# A nanobody against a D-Ala-D-Ala carboxypeptidase domain

The starting design was a 126-residue nanobody, modelled against a peptidase S11 D-Ala-D-Ala carboxypeptidase A C-terminal domain-containing protein from Gammaproteobacteria. All structures and outcomes were computed, and none was confirmed by experiment.

Target: MASAKRNGMRLISVVMGTRSEEARAQESQKLLTYGFRYFETAKVFGAGDVLQANNRVWFGKEDSVDLVLAEDVFLTFPRGARAQLESNIHVDAILEAPLTQQQELGRLLVTYKGDVLADKKLVAAHPIAEAGFFSRLWDRLVQFVMSLL

Starting nanobody: QVQLQESGGGLVQAGGSLRLSCAASERSISTLDFGWFRQGPGKEREFAAAIHWNGLLKYYADSVKGRFTISRDNDKNTVYLQMNSLKPDDTAVYYCAAKRRSSNVAYDSASTYDYWGQGTQVTVSS

A model of the two together, with the target as the first chain:
Amino acid sequence: MASAKRNGMRLISVVMGTRSEEARAQESQKLLTYGFRYFETAKVFGAGDVLQANNRVWFGKEDSVDLVLAEDVFLTFPRGARAQLESNIHVDAILEAPLTQQQELGRLLVTYKGDVLADKKLVAAHPIAEAGFFSRLWDRLVQFVMSLL
Amino acid sequence: QVQLQESGGGLVQAGGSLRLSCAASERSISTLDFGWFRQGPGKEREFAAAIHWNGLLKYYADSVKGRFTISRDNDKNTVYLQMNSLKPDDTAVYYCAAKRRSSNVAYDSASTYDYWGQGTQVTVSS
């Protein structure tokens, strides 16, 4: 087993069944050289990136919130394939307070030729507490009226 | 310090198309979010489109959705706004704006962008 790190990417090679220790070392080096030549690892999204702004929040002390990533997203993919990466965001249709710091409110999906490379949760940019009784009652009336339209 | 220069504006008939370009002086734009904003006569500056630093997410104001397309070419340090099916209401000065990626910073608010171009005039005649 051999390992090398190059340009921020670490690769591990496993070679078995060769005729000598020297052949094993040579084949391991060839595998590492191939990996570094044809693949890259890159940060495609950062923690805190706002992926969908101004989402309506019901029953909260605040009426809207931005949705962000909780963590960095790193992907390994063939060199030159970055333009073929696709991203999709799914967000809950209705956001209701209270919203907590780590509560999942949606998902980010990054794909390459149909294969899922990342599937990460979206969270509120900040927590939102419940509003007072009359404010929540008002929101329920607004939701009811909007359902008739 | 990032310097931005828009080009591609001009006079066009309603229903026509224009492509705006925004050239950046930065060595690499791969860490920059970009937005296009516009200000019509007697109106406040408004959001038109934005593109994430990674190019995977694009956003549009409702008034331009389906007609405008934002794109970026990091190799050329350039961002584009393709404007199709133009209407007289699209007449405005169009500004390219950029910001460095930052936590919890909205993409559709002009106040969050640190770098601005001089603007390019787009006039749509009826």

Numbering is sequential along each chain and follows no antibody scheme. The binder's CDR2 loop supplied mostly hydrophobic contacts: W53, N54, L56 and L57 covered a patch formed by target V44, F45, L51, L85 and I89. In its CDR3 loop, R101 formed a salt bridge with target D49, while Y107 lay against target Q52 and A53.

## N104L, V105S and A106S

The predicted interaction with the target suffered in the N104L, V105S, A106S variant. Binder N104 had shared a backbone hydrogen bond with target G48, whereas V105 and A106 had only grazed the surface. The variant could not be placed reliably, and no single mutation could be blamed.

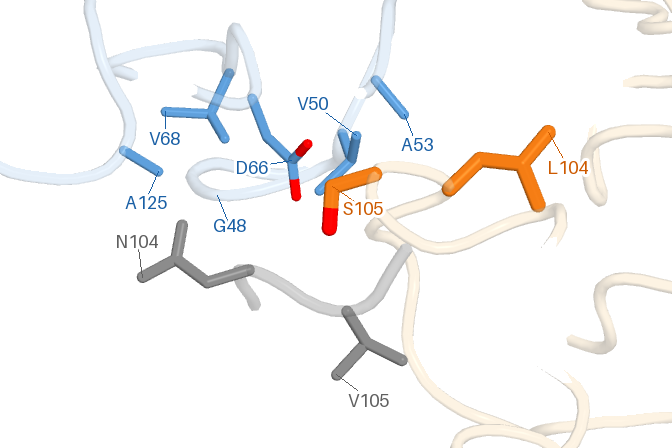
N104L and V105S on the earlier pose, with old side chains gray, new ones orange and target residues, including G48 and V50, blue. In every panel, a dashed line is a polar contact in that particular model; the discussion ignores those that don't recur across predictions.

## N54L, L57Y and V105Y

Introduced together, N54L, L57Y and V105Y impaired predicted binding. Leucine could not reproduce the hydrogen bond from binder N54 to the backbone of target V44, and tyrosine may have crowded the space L57 had filled against target F45, L51 and I89. With no dependable pose, both explanations remained conjecture.

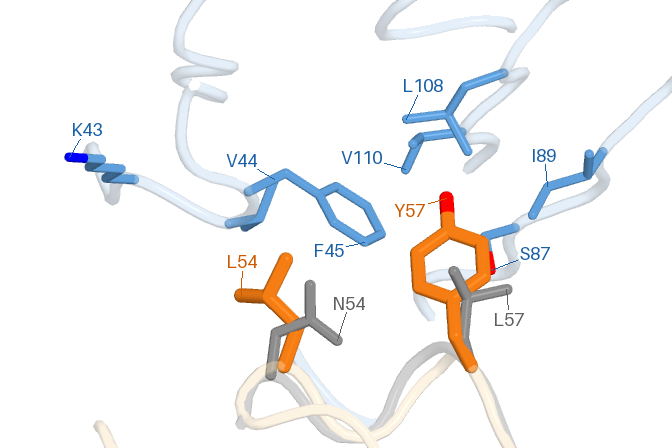
L57Y and N54L on the earlier pose, near target V44, F45 and I89.

## A106V

With A106V, binding was expected to decrease relative to the incumbent, still the starting design. Alanine had only brushed target V50 and D66. A branched side chain may not have fitted there, although such light contacts did not explain the loss.

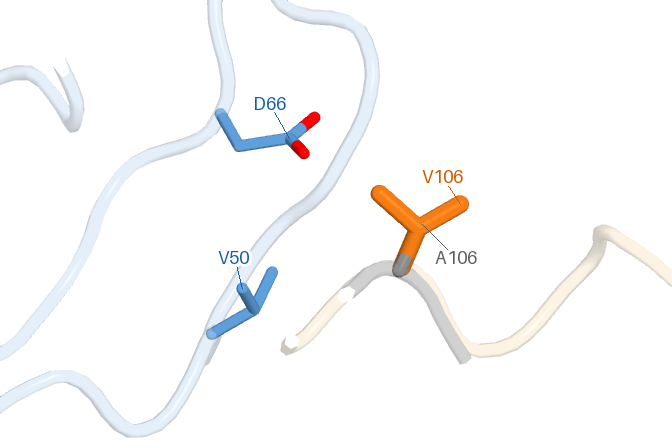
A106V on the earlier pose, beside target V50 and D66.

## Y59W and N104G

The variant carrying Y59W and N104G outperformed the incumbent in the prediction and replaced it. Tryptophan, like tyrosine, rested on target L51 and hydrogen-bonded to its backbone. Glycine preserved the backbone bond with target G48, and binder S103 gained a bond to the backbone of target A47. A broader ring or a more flexible loop could have helped, but their effects were not separated.

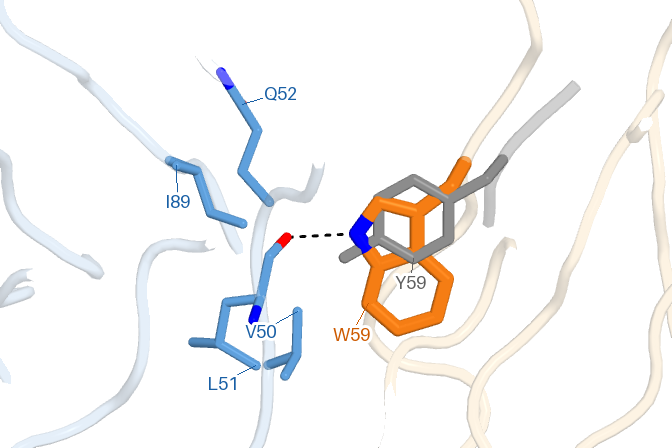
Y59W beside target V50, L51 and Q52.

## L56Y, S103V and D108E

The modelled interaction suffered greatly with L56Y, S103V and D108E. Binder L56 had nestled among target V44, F45 and L85, S103 had bonded to target A47, and D108 to the target's own N54. The mutations enlarged the first side chain, removed the hydroxyl of the second and lengthened the third, so any of them could have unsettled the complex.

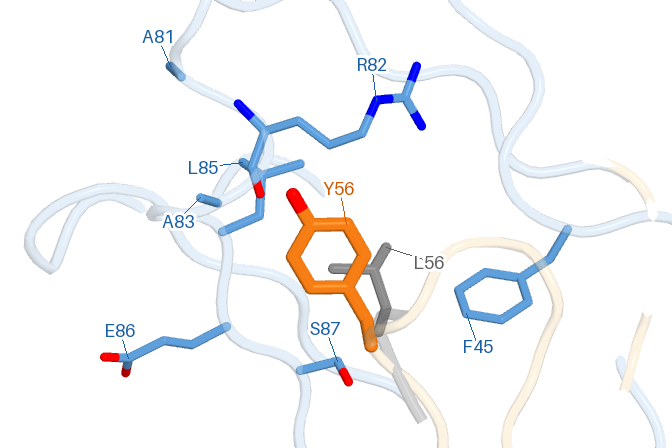
L56Y on the earlier pose, near target F45, L85 and S87.

## L56Q

On its own, L56Q severely impaired predicted binding and left the pose uncertain. Glutamine could in principle have kept leucine's backbone hydrogen bond to target S87. The likelier cost was placing a polar amide against the nonpolar side chains of target V44, F45 and L85.

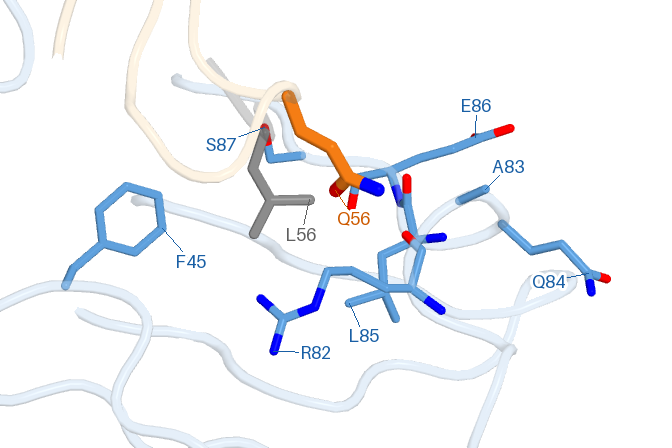
L56Q on the earlier pose, near target F45, L85 and S87.

## G104L

With G104L, binding was expected to fall far below the incumbent's, and no reliable arrangement emerged. Both glycine and asparagine had supported the backbone bond with target G48. These residues readily adopt turn conformations that are costly for leucine, suggesting that loop geometry mattered in this pose.

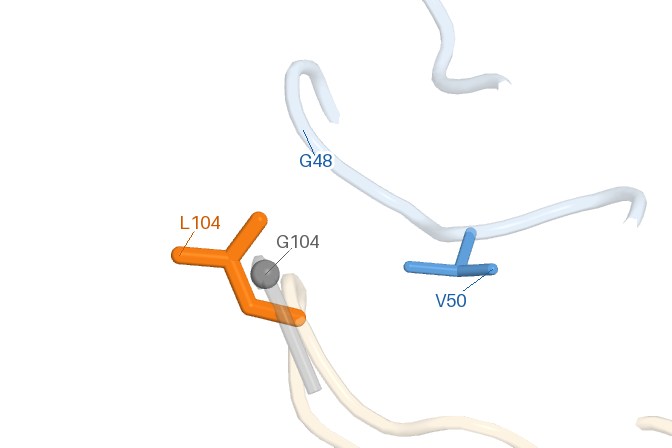
G104L beside target G48 and V50.

## W53L

The W53L variant was predicted to outperform the incumbent and was carried forward. Tryptophan had leaned on target V44, whereas leucine made no lasting contact. Binder H52 gained a hydrogen bond to target D49, while S103 lost its bond to target A47. The benefit therefore seemed indirect, perhaps arising as neighboring residues settled differently.

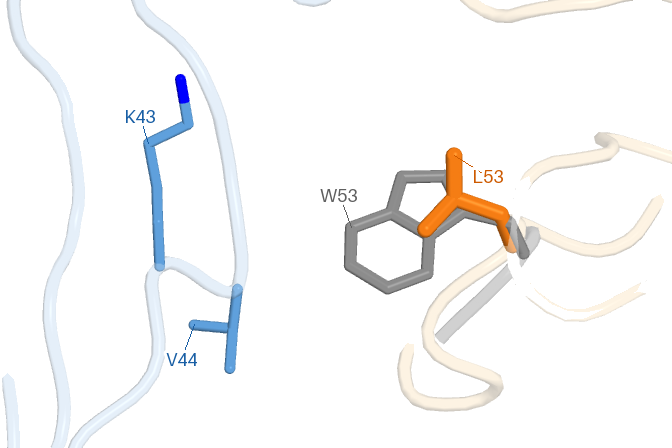
W53L beside target K43 and V44.

## H52W, L57V and Y107M

The computed interaction deteriorated sharply with H52W, L57V and Y107M. Binder H52 had touched target F45 as well as bonding to D49, L57 had reached target L51 and I89, and Y107 had bonded to the backbone of target A53. Added bulk, shorter reach and a missing phenol ring were the respective suspects, but the structure was too uncertain to decide among them.

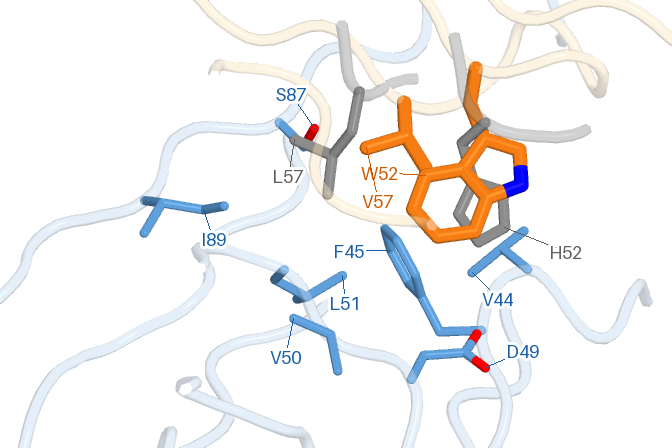
H52W and L57V near target F45, D49, L51 and I89.

## D108Y

Introduced alone, D108Y greatly weakened predicted binding. Aspartate had hydrogen-bonded to target N54, and the much larger tyrosine had no well-defined placement. The ring may have been hard to accommodate as the binder then sat.

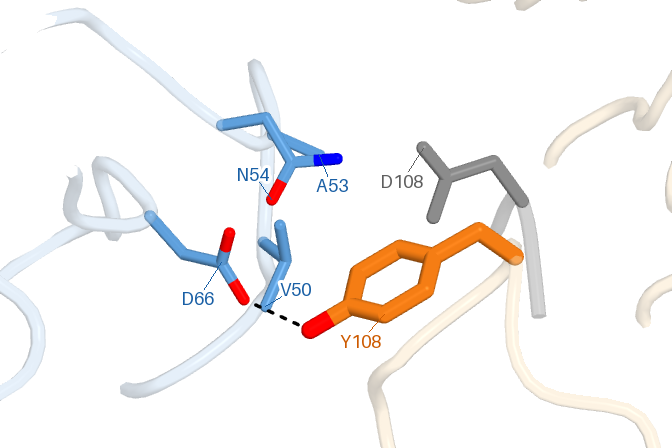
D108Y near target A53, N54 and D66.

## H52K, Y107E and D108I

Binding was expected to drop steeply with H52K, Y107E and D108I. The replaced residues had hydrogen-bonded to target D49, A53 and N54, respectively. No trustworthy pose remained, possibly because those bonds were disturbed or because charges replaced rings that had rested on target F45 and V50.

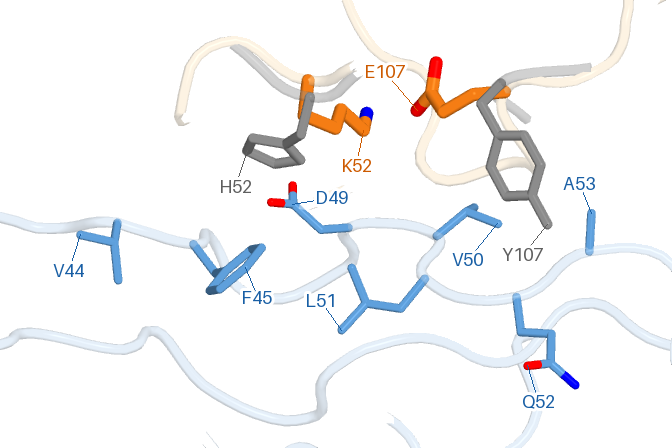
Y107E and H52K on the earlier pose, near target F45, D49 and A53.

## V105F

The V105F variant fell far short of the incumbent in the prediction. Valine had only skimmed target V50, so lost contacts offered little explanation. Phenylalanine may have been too large for this part of the loop.

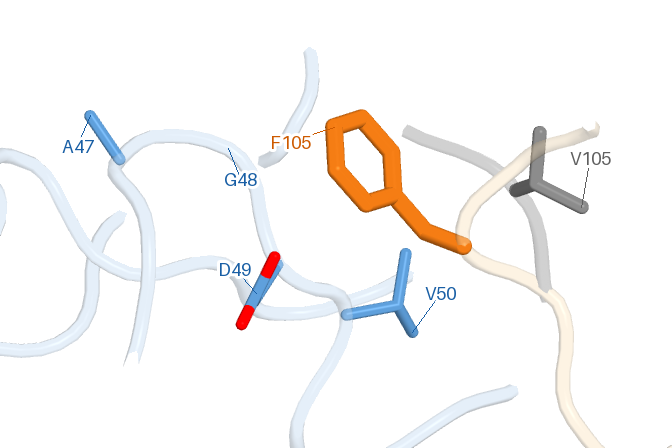
V105F on the earlier pose, beside target G48, D49 and V50.

## N54S and W59Y

The predicted interaction suffered heavily with N54S and W59Y, and the binder's placement became doubtful. Serine may have been too short to retain asparagine's bond to the backbone of target V44. Tyrosine had earlier made the same kinds of contact with target L51 as tryptophan, but its share of the loss was unknown.

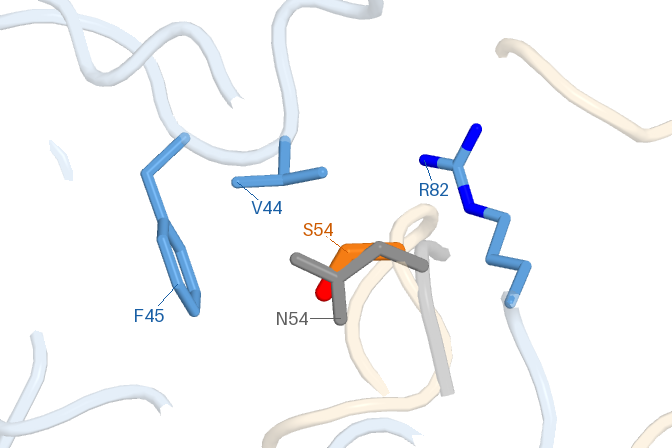
N54S near target V44, F45 and R82.

## A106V in a different background

Added to the incumbent bearing W53L, Y59W and N104G, A106V strongly impaired modelled binding. Alanine again had only marginal contact with target V50 and D66. A loss in both backgrounds suggested that valine disturbed the loop's shape or its approach to the target.

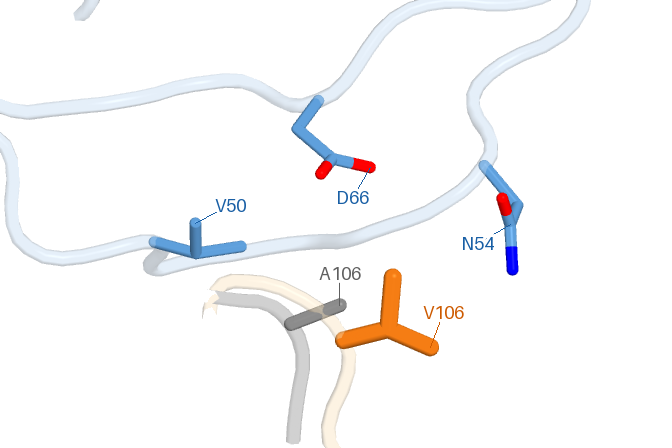
A106V near target V50, N54 and D66.

## L53W, N54L and D108Y

With L53W, N54L and D108Y, binding was expected to increase, and this variant became the incumbent. The pose shifted. The restored W53 lay against target A42 and V44, L54 met target V44 and R82, and Y108 rested on target A53 and D66, hydrogen-bonding to the latter.

Polar partners changed too. Binder H52 gave up its bond to target D49 for one to the backbone of V44, a role formerly held by binder N54, and S103 bonded to target K43. Binder R101 lost its salt bridge, and G104 its bond with target G48.

D108Y had been damaging alone, and N54L had belonged to a losing combination. The mutations thus appeared to depend on context, with the shift perhaps making room for tyrosine.

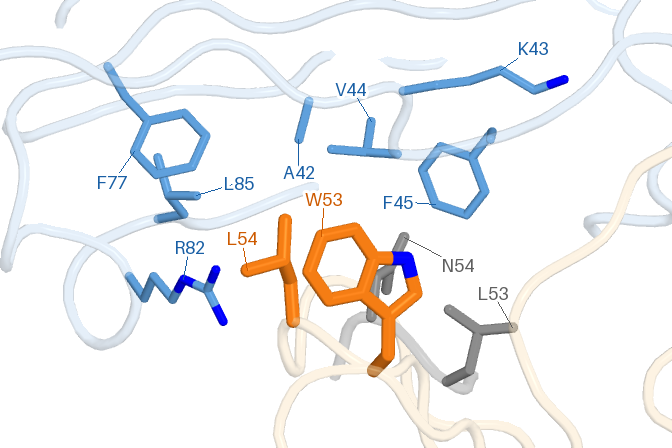
N54L and L53W near target A42, V44 and R82.

## S102N and G104T

The S102N, G104T variant was predicted to perform like the incumbent, which was retained. Binder S102 had been peripheral, while the G104 backbone had bonded to target A47 and D49. Neither replacement held a persistent contact, and binder S103 lost its bond to target K43. New packing by binder V105 against target G48 and D49, and by Y108 against target V50, may have compensated.

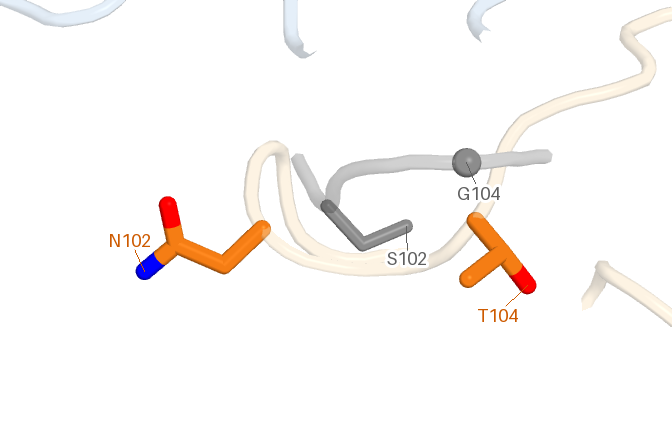
G104T and S102N, with the earlier binder laid onto the new pose.

## L56D

The computed interaction suffered greatly with L56D. Aspartate hydrogen-bonded to target S87 but abandoned leucine's packing against target V44, F45 and L85. Binder H52, W53 and L54 also lost packing contacts. As with glutamine, a polar group seemed a poor substitute for hydrophobic coverage.

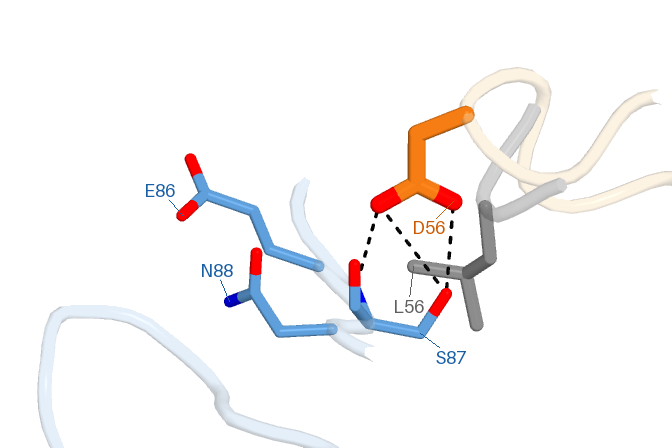
L56D near target E86, S87 and N88, with the earlier binder laid onto the new pose.

## The resulting design and what the target favors

The best design differed from the start by N54L, Y59W, N104G and D108Y. Its predicted binding was far better, although confidence in the modelled interface was only moderate.

Final nanobody: QVQLQESGGGLVQAGGSLRLSCAASERSISTLDFGWFRQGPGKEREFAAAIHWLGLLKWYADSVKGRFTISRDNDKNTVYLQMNSLKPDDTAVYYCAAKRRSSGVAYYSASTYDYWGQGTQVTVSS

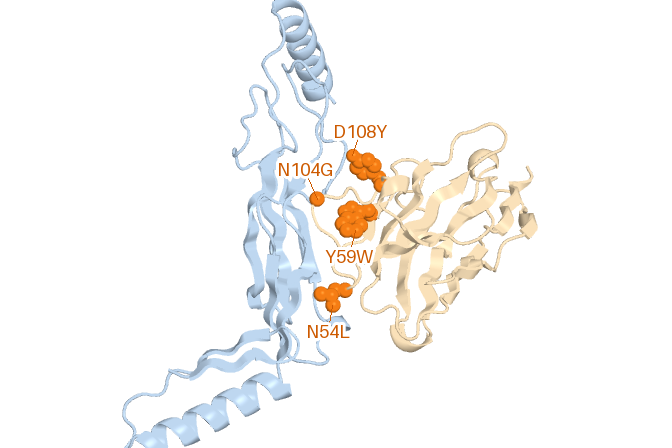
The whole final complex, with the target pale blue, the binder pale orange and side chains that differ from the start as orange spheres.

The predictions favored hydrophobic CDR2 side chains over the target patch around V44 and F45: leucines at binder positions 54, 56 and 57, flanked by W53 and W59, with H52 and W59 hydrogen-bonding to the target backbone. The evidence was clearest for L56, where both glutamine and aspartate were costly, while the preference at position 53 depended on context.

In CDR3, they favored small residues at binder positions 103 to 106, allowing the loop backbone to bond with target A47, D49 and V50. Tyrosines at 107 and 108 then engaged target A53 and D66, though Y108 succeeded only alongside W53 and L54. The changes to avoid were polar groups at binder position 56 and, at least before the pose shifted, leucine at 104, phenylalanine at 105 and valine at 106.